Interviewer: The target is a NadR/Ttd14 AAA domain-containing protein from a Crocinitomicaceae bacterium, possibly just one domain of it: MSKKLRIVFSGIENSGKTTLAKAVAAELGYEFIEEQCRYNKDVIKGIETATTLKSIHLLQESMVSESMQHAVNGVVCDTAHMELRMWSRVKFGHDIEIEPEENIDQIFLCQTIEKFEEDPLRQLPDYLDRVEYEKSFTEFLDSESVSYTILPAADLDERKKTVIDRVKRILNG

The starting design is an 80-residue minibinder: MMKITRESLRKLLENIEKFFSGGSEEERLRLLRVQAAALFAILKKNPDLSDEEKILIKDELEEIVLEIYEIKKKQKEKNQ

A model of the two together, with the target as the first chain:
Amino acid sequence: MSKKLRIVFSGIENSGKTTLAKAVAAELGYEFIEEQCRYNKDVIKGIETATTLKSIHLLQESMVSESMQHAVNGVVCDTAHMELRMWSRVKFGHDIEIEPEENIDQIFLCQTIEKFEEDPLRQLPDYLDRVEYEKSFTEFLDSESVSYTILPAADLDERKKTVIDRVKRILNG
Amino acid sequence: MMKITRESLRKLLENIEKFFSGGSEEERLRLLRVQAAALFAILKKNPDLSDEEKILIKDELEEIVLEIYEIKKKQKEKNQ
């Protein structure tokens, strides 16, 4: 009997999470669900509200539910509720009013990656800002008792192997 | 495939609605679920839609899933 897993890739700007998520989905034969905020008209215009983020969350969860009815092996998601909740807390000072998440089998938190060769005076400060935000995000996850596995900065093939090995252990365990 | 515009999506949703009677929350929920399923099917069958077309479809989906959530939340509150 095979179990259909929901695996979530989390991470902030320049973490490589989307490229990794697509590669993992392809290798596992899982359906890939991209981050939905990029298709929201109010987010694109920069006028989103907490209600906007709630609607994006509900769409993401409906897409996962629809995909699970048809997925042969499982689903890989680019982000989930925790990104939207952190976004709302940072921008609006309160969490979004949604039901607790309950259907994620594994979260992989991709640490941010940066190269400084092209513009080190700008790229280093930007990188350090992202590291500080990443620390705040991790503290948020810990405070909410969200379970995750950190993926340190590494090349795509190394990260992919780590993820695949972990997924296989979950399926065998 | 129909051309994806705000008007064509509205017409699709209205055409689906014609098959449902009004007047109960359960019939409304059934209608909304069928409309969402139709929009999800368009997304699945047409992976090459433009970003603009995807935004239009997902805008309709967001309204639908929010309404489903609000109806279900109200029902849960009445039962408690």
């Amino acid at each position: 009997m095979s179990k259909k897993l929901r695996i979530v890739f989390s991470g902030i700007e320049n973490s490589g999470k989307t490229t990794l998520a697509k590669a993992v989905a392809a290798e596992l034969g899982y359906e890939f669900i991209e981050e939905q905020c990029r298709y929201n008209k109010d987010v694109i215009k920069g006028i989103e509200t907490a209600t906007t983020l709630k609607s994006i969350h509900l769409l993401q969860e409906s897409m996962v539910s629809e995909s699970m009815q048809h997925a042969v092996n499982g689903v890989v998601c680019d982000t989930a509720h925790m990104e939207l909740r952190m976004w709302s807390r940072v921008k609006f000072g309160h969490d979004i009013e949604i039901e607790p998440e309950e259907n994620i089998d594994q979260i992989f938190l991709c640490q941010t990656i940066e190269k400084f060769e092209e513009d080190p005076l700008r790229q280093l400060p930007d990188y350090l800002d992202r590291v500080e935000y990443e620390k705040s995000f991790t503290e948020f996850l810990d405070s909410e008792s969200v379970s995750y596995t950190i993926l340190p900065a590494a090349d795509l093939d190394e990260r992919k192997k780590t993820v695949i090995d972990r997924v296989k252990r979950i399926l065998n365990g | 495939m129909m051309k994806i515009t705000r008007e064509s999506l509205r017409k699709l949703l209205e055409n689906i609605e014609k098959f449902f009677s009004g007047g109960s929350e359960e019939e409304r929920l059934r209608l909304l679920r069928v409309q969402a399923a139709a929009l999800f099917a368009i997304l699945k069958k047409n992976p090459d839609l433009s970003d603009e077309e995807k935004i239009l479809i997902k805008d309709e989906l967001e309204e639908i899933v929010l309404e489903i959530y609000e109806i279900k939340k109200k029902q849960k509150e009445k039962n408690q």

Where do they meet?

Designer: The binder's third helix, plus Phe40 from its second, lies against two largely helical stretches of the target, Gln36 to Ile44 and Lys54 to Glu66. The complexes are computed models, so every binding outcome is a prediction, not a measurement. Each design is compared with the best so far, the reference.

Interviewer: Take glutamine in place of Phe40 and methionine in place of Tyr69. Phe40 rests on the target's Leu59, Ser62, Met63 and Glu66, and Tyr69 on its Lys54 and Leu58. Is this likely to hurt the interaction?

Designer: Yes, it likely hurts badly. No reliable complex emerges. Losing two broad aromatic surfaces may be too much, though their shares can't be separated.

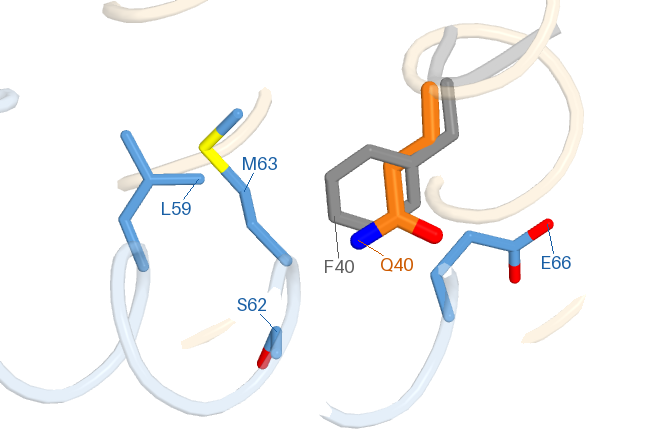
Glutamine in place of Phe40, overlaid on the reference pose near target Leu59, Ser62, Met63 and Glu66, with the old side chain gray, the new orange and target residues blue. Here and below, any dashes link polar atoms that lie close in one sampled model; a bond that most other predictions lack is treated as absent in the text.

Interviewer: Next, glutamate in place of both Asp51 and Lys58, and lysine in place of Leu66. Asp51 grazes target Tyr39, Lys58 hydrogen-bonds to target Gln36 and lies against Tyr39 and Leu59, and Leu66 meets target Leu58. Is affinity intact?

Designer: No, predicted affinity drops. The binder sits differently, and none of the three keeps a steady contact. Reversing one charge and putting another against a leucine could both contribute.

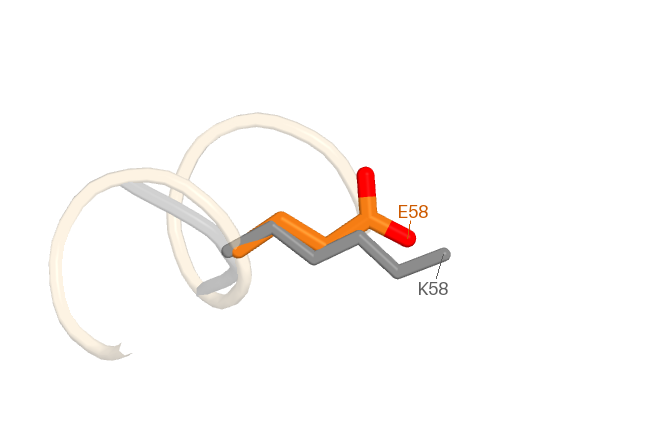
Glutamate in place of Lys58, with the old binder overlaid on the new pose and no target residue near enough to draw.

Interviewer: Rate phenylalanine in place of both Lys54 and Tyr69, with tyrosine in place of Lys58. The binder's Lys54 leans on target Tyr39, and the other two sit as before.

Designer: Harmful, most likely. The rings keep the old contacts and Tyr58 adds target Met63, but the binder's Glu62 loses target Asn40 and Leu59, and Leu66 loses target Leu58. The added bulk may unsettle neighbouring residues.

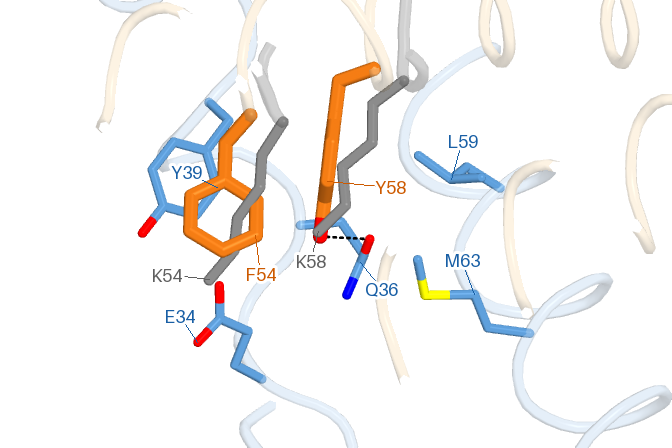
Tyrosine in place of Lys58 and phenylalanine in place of Lys54, near target Glu34, Gln36, Tyr39, Leu59 and Met63.

Interviewer: Do leucine in place of Phe40, glutamate in place of Asp51 and arginine in place of Lys58 favour binding? The originals cover the patch around target Met63 and the area around Tyr39.

Designer: They are predicted to disfavour it. Glu51 and Arg58 reproduce the old contacts, but Leu40 reaches only Met63, which makes the lost ring a plausible cause.

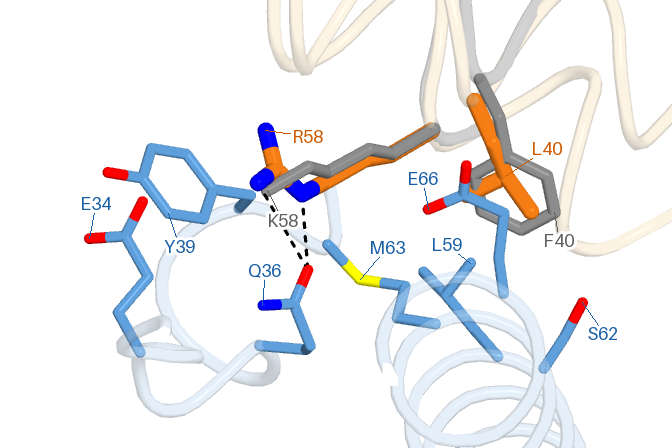
Arginine in place of Lys58 and leucine in place of Phe40, near target Gln36, Tyr39, Leu59 and Met63.

Interviewer: Consider leucine in place of Lys58, alanine in place of Glu62 and methionine in place of Glu70. These hydrogen-bond to target Gln36, hydrogen-bond to target Asn40 and pair with target Lys54, respectively. Might binding be poorer?

Designer: No, predicted binding is similar, so the reference stays. All three polar links go, but Leu58 still covers target Tyr39 and Leu59, and the binder's Lys54 gains a salt bridge to target Glu34. The lost links seem replaceable.

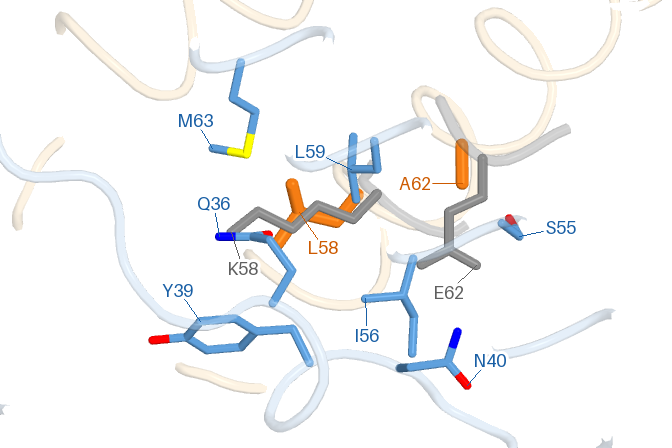
Leucine in place of Lys58 and alanine in place of Glu62, near target Gln36, Tyr39, Asn40, Ser55 and Leu59.

Interviewer: Now valine in place of Phe40, on the Met63 patch, and tyrosine in place of Asp59, which forms a salt bridge with target Lys41. Stronger or weaker?

Designer: Much weaker, by prediction, with no convincing pose. Valine covers less than a ring and tyrosine lacks the negative charge, so either could be responsible.

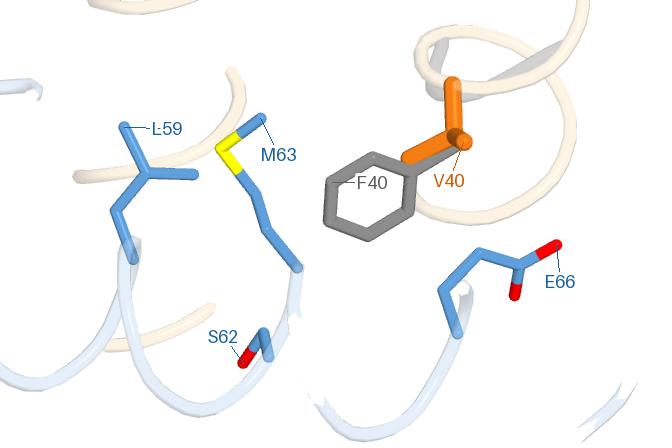
Valine in place of Phe40, overlaid on the reference pose near target Leu59, Ser62, Met63 and Glu66.

Interviewer: Would arginine in place of Lys58, the partner of target Gln36, and leucine in place of Lys76, which brushes target Glu99, hurt?

Designer: Yes, they likely do. Arg58 keeps its contacts and adds a salt bridge to target Glu34, while Leu76 has no steady partner. The binder's Glu62 and Leu66 lose some packing, so an extra charge pair apparently guarantees nothing.

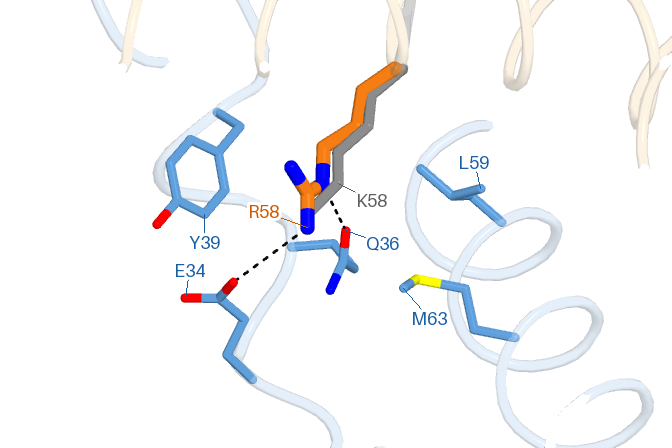
Arginine in place of Lys58, near target Glu34, Gln36, Tyr39 and Leu59.

Interviewer: Take alanine in place of Val34 and threonine in place of Lys44, both in the second helix. Val34 has no steady target contact, and Lys44 only skims target His70. Is affinity unchanged?

Designer: No, predicted affinity rises greatly, and this becomes the reference. Neither new residue steadily touches the target, so contacts don't explain it. Alanine suits helices better than valine and might help the binder's fold, but that is conjecture.

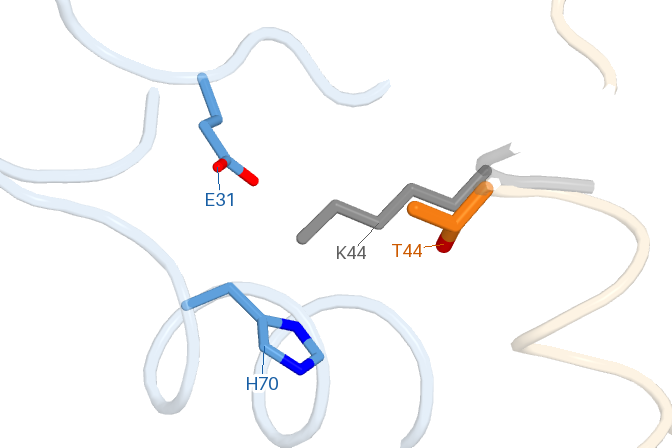
Threonine in place of Lys44, near target Glu31 and His70.

Interviewer: Rate methionine in place of both Leu61 and Leu66, with arginine in place of Glu62. Leu61 touches target Leu59, Leu66 its Lys54 and Leu58, and Glu62 its Asn40, Ser55 and Leu59.

Designer: Neutral, most likely, so nothing carries forward. Met61 keeps Leu59, Met66 meets Ser55 and Leu58, and Arg62 retains only Ser55. Flexible methionines probably stand in adequately for leucines.

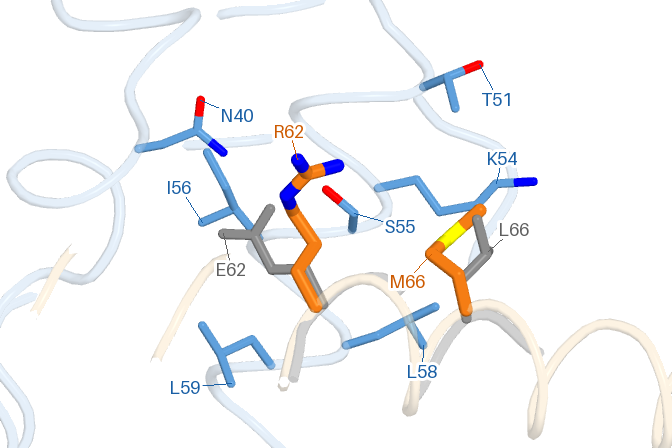
Arginine in place of Glu62 and methionine in place of Leu66, near target Asn40, Lys54, Ser55, Leu58 and Leu59.

Interviewer: Comment on lysine in place of Thr44, which has no steady partner, and valine in place of Leu66, which lies on target Lys54 and Leu58.

Designer: The pair favours predicted binding and gives the new reference. Lys44 grazes target Glu31 and His70, Val66 shifts to target Ser55, and the binder's Val65 gains target Leu59. A shorter side chain may let the helix settle. With Lys44 restored, the earlier gain probably didn't require threonine.

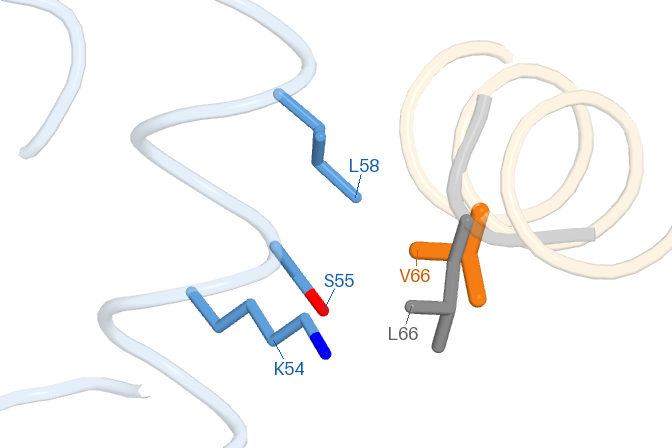
Valine in place of Leu66, near target Lys54, Ser55 and Leu58.

Interviewer: Might leucine in place of Glu62 and glutamine in place of Glu70 weaken binding? Glu62 bonds to target Asn40 and touches Leu59, while Glu70 now hardly reaches target Lys54.

Designer: No, the prediction is about the same, and the reference stands. Leu62 rests on target Ser55, and Gln70 has no steady contact. Again the Asn40 bond looks dispensable.

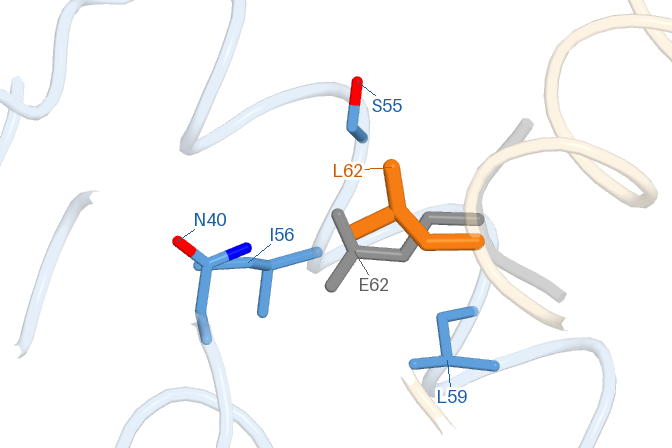
Leucine in place of Glu62, near target Asn40, Ser55 and Leu59.

Interviewer: Next, valine in place of Phe40, now on target Ser62, Met63 and Glu66, and leucine in place of Val66, on target Ser55. Stronger or weaker?

Designer: Far weaker in the model. Val40 keeps only Glu66, Leu66 scarcely reaches target Lys54 and Leu58, and Val65 loses target Leu59. Packing seems to thin on both helices.

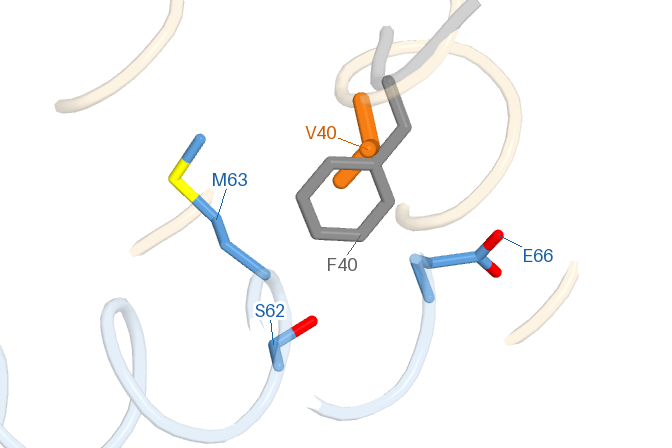
Valine in place of Phe40, near target Ser62, Met63 and Glu66.

Interviewer: Is valine in place of Phe40 likely to hurt alongside isoleucine in place of Leu61 and glutamine in place of Glu62? Those last two touch target Leu59, and Glu62 also bonds to Asn40.

Designer: Yes, it likely hurts. Ile61 and Gln62 preserve those contacts, but Val40 loses target Ser62 and Val65 again loses Leu59. Suspicion falls on the missing ring, though it is never replaced alone.

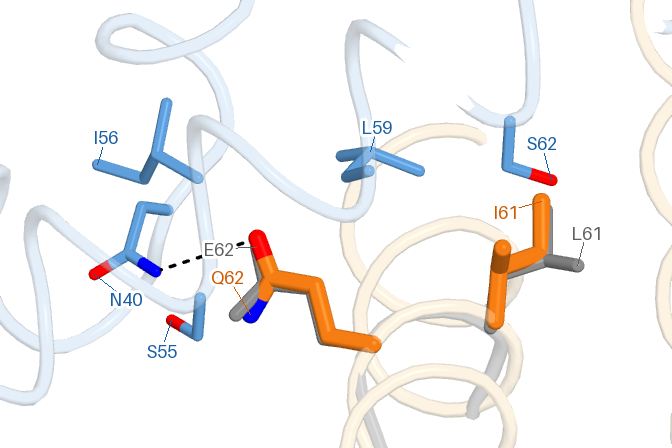
Glutamine in place of Glu62 and isoleucine in place of Leu61, near target Asn40, Ser55 and Leu59.

Interviewer: Take alanine in place of Leu61, leucine in place of Glu62 and isoleucine in place of Gln75. The first two meet target Leu59, Glu62 also meets Asn40, and Gln75 has no steady partner. Does affinity stay the same?

Designer: No, predicted affinity increases, making this the reference. Ala61 just brushes Leu59, Leu62 rests on target Ser55, and Ile75 stays uninvolved. Phe40 regains Leu59, Tyr69 reaches target Glu99, and Lys72 pairs with target Glu101. Trimming position 61 may allow a better fit, but no single replacement earns the credit.

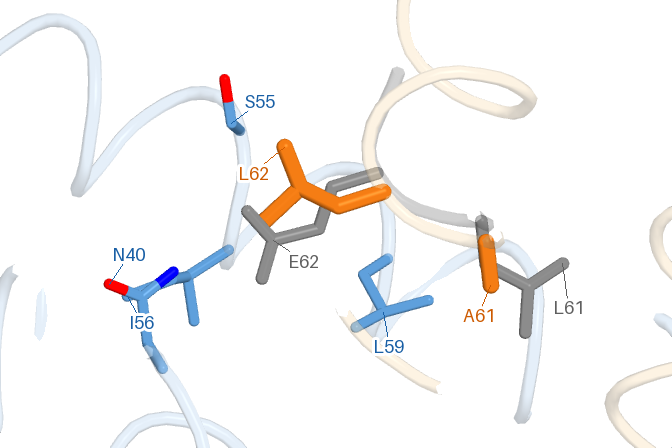
Leucine in place of Glu62 and alanine in place of Leu61, near target Asn40, Ser55 and Leu59.

Interviewer: Rate leucine in place of Ile55, valine in place of Ala61 and tyrosine in place of Leu62. Ile55 sits on target Tyr39 and Ile44, Ala61 beside Leu59, and Leu62 on Ser55.

Designer: Very harmful, most likely. The model finds no dependable arrangement. Two larger side chains and a reshaped one may spoil the fit together.

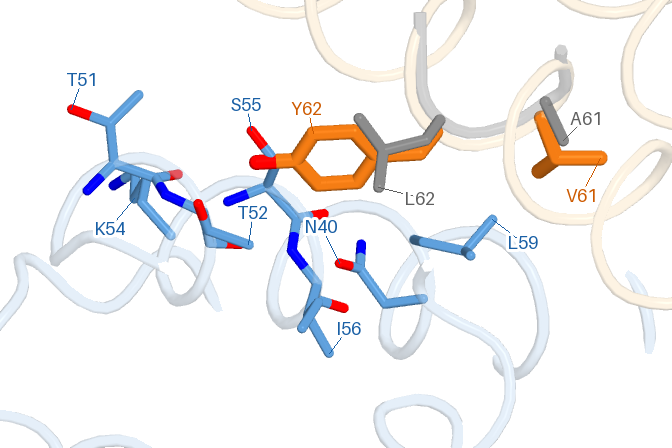
Tyrosine in place of Leu62 and valine in place of Ala61, overlaid on the reference pose near target Asn40, Ser55 and Leu59.

Interviewer: Comment on glutamate in place of both Phe40 and Lys44, with leucine in place of Tyr69. Phe40 covers the Met63 patch, Lys44 now pairs with target Glu31, and Tyr69 touches target Lys54, Leu58 and Glu99.

Designer: They strongly disfavour predicted binding, leaving no trustworthy pose. The new acids would face target Glu66 and Glu31, so repulsion probably compounds the loss of both rings.

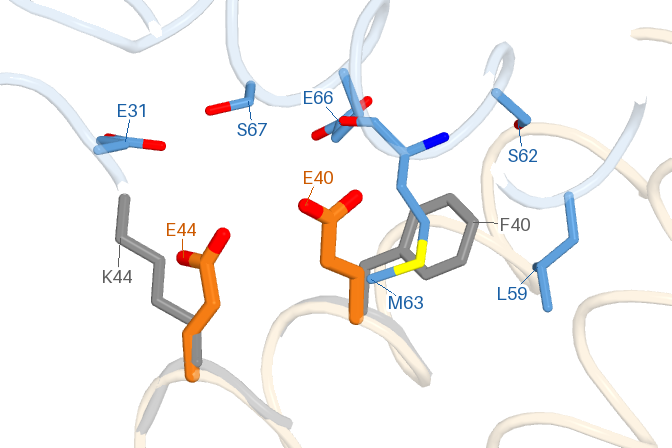
Glutamate in place of Phe40 and Lys44, overlaid on the reference pose near target Glu31, Leu59, Met63 and Glu66.

Interviewer: Which design is best overall?

Designer: The one carrying Ala34, Ala61, Leu62, Val66 and Ile75, predicted to bind far better than the start, with a confidently modelled interface: MMKITRESLRKLLENIEKFFSGGSEEERLRLLRAQAAALFAILKKNPDLSDEEKILIKDEALEIVVEIYEIKKKIKEKNQ

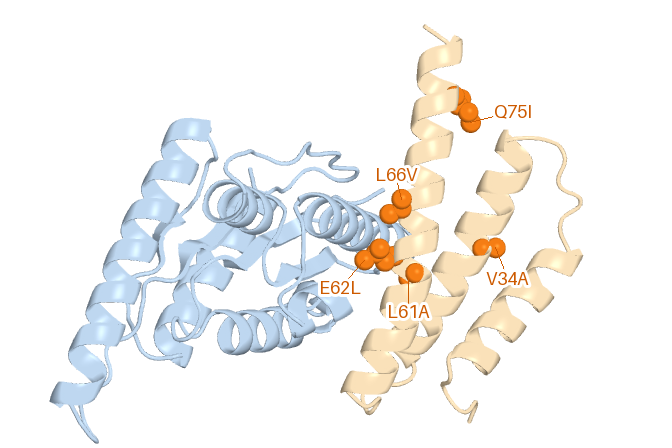
The final complex, with the target pale blue, the binder pale orange and side chains differing from the start as orange spheres.

Interviewer: So what does this target want from a binder?

Designer: The predictions favour aromatic Phe40 over target Leu59, Ser62, Met63 and Glu66, and Tyr69 over its Lys54 and Leu58. Every design replacing either fares worse, though always with other replacements. Between them, they favour compact nonpolar residues at binder positions 61, 62, 65 and 66, with Ile55 against target Tyr39 and Ile44, and Ala34 away from the interface.

Around that core, the best model pairs the binder's Lys44 with target Glu31, Lys54 and Lys58 with Glu34, Asp59 with Lys41, and Lys72 with Glu101. Polar links from positions 62 and 70 appear optional. The predictions argue against shrinking position 40, adding rings along the third helix, or placing acids opposite the target's glutamates.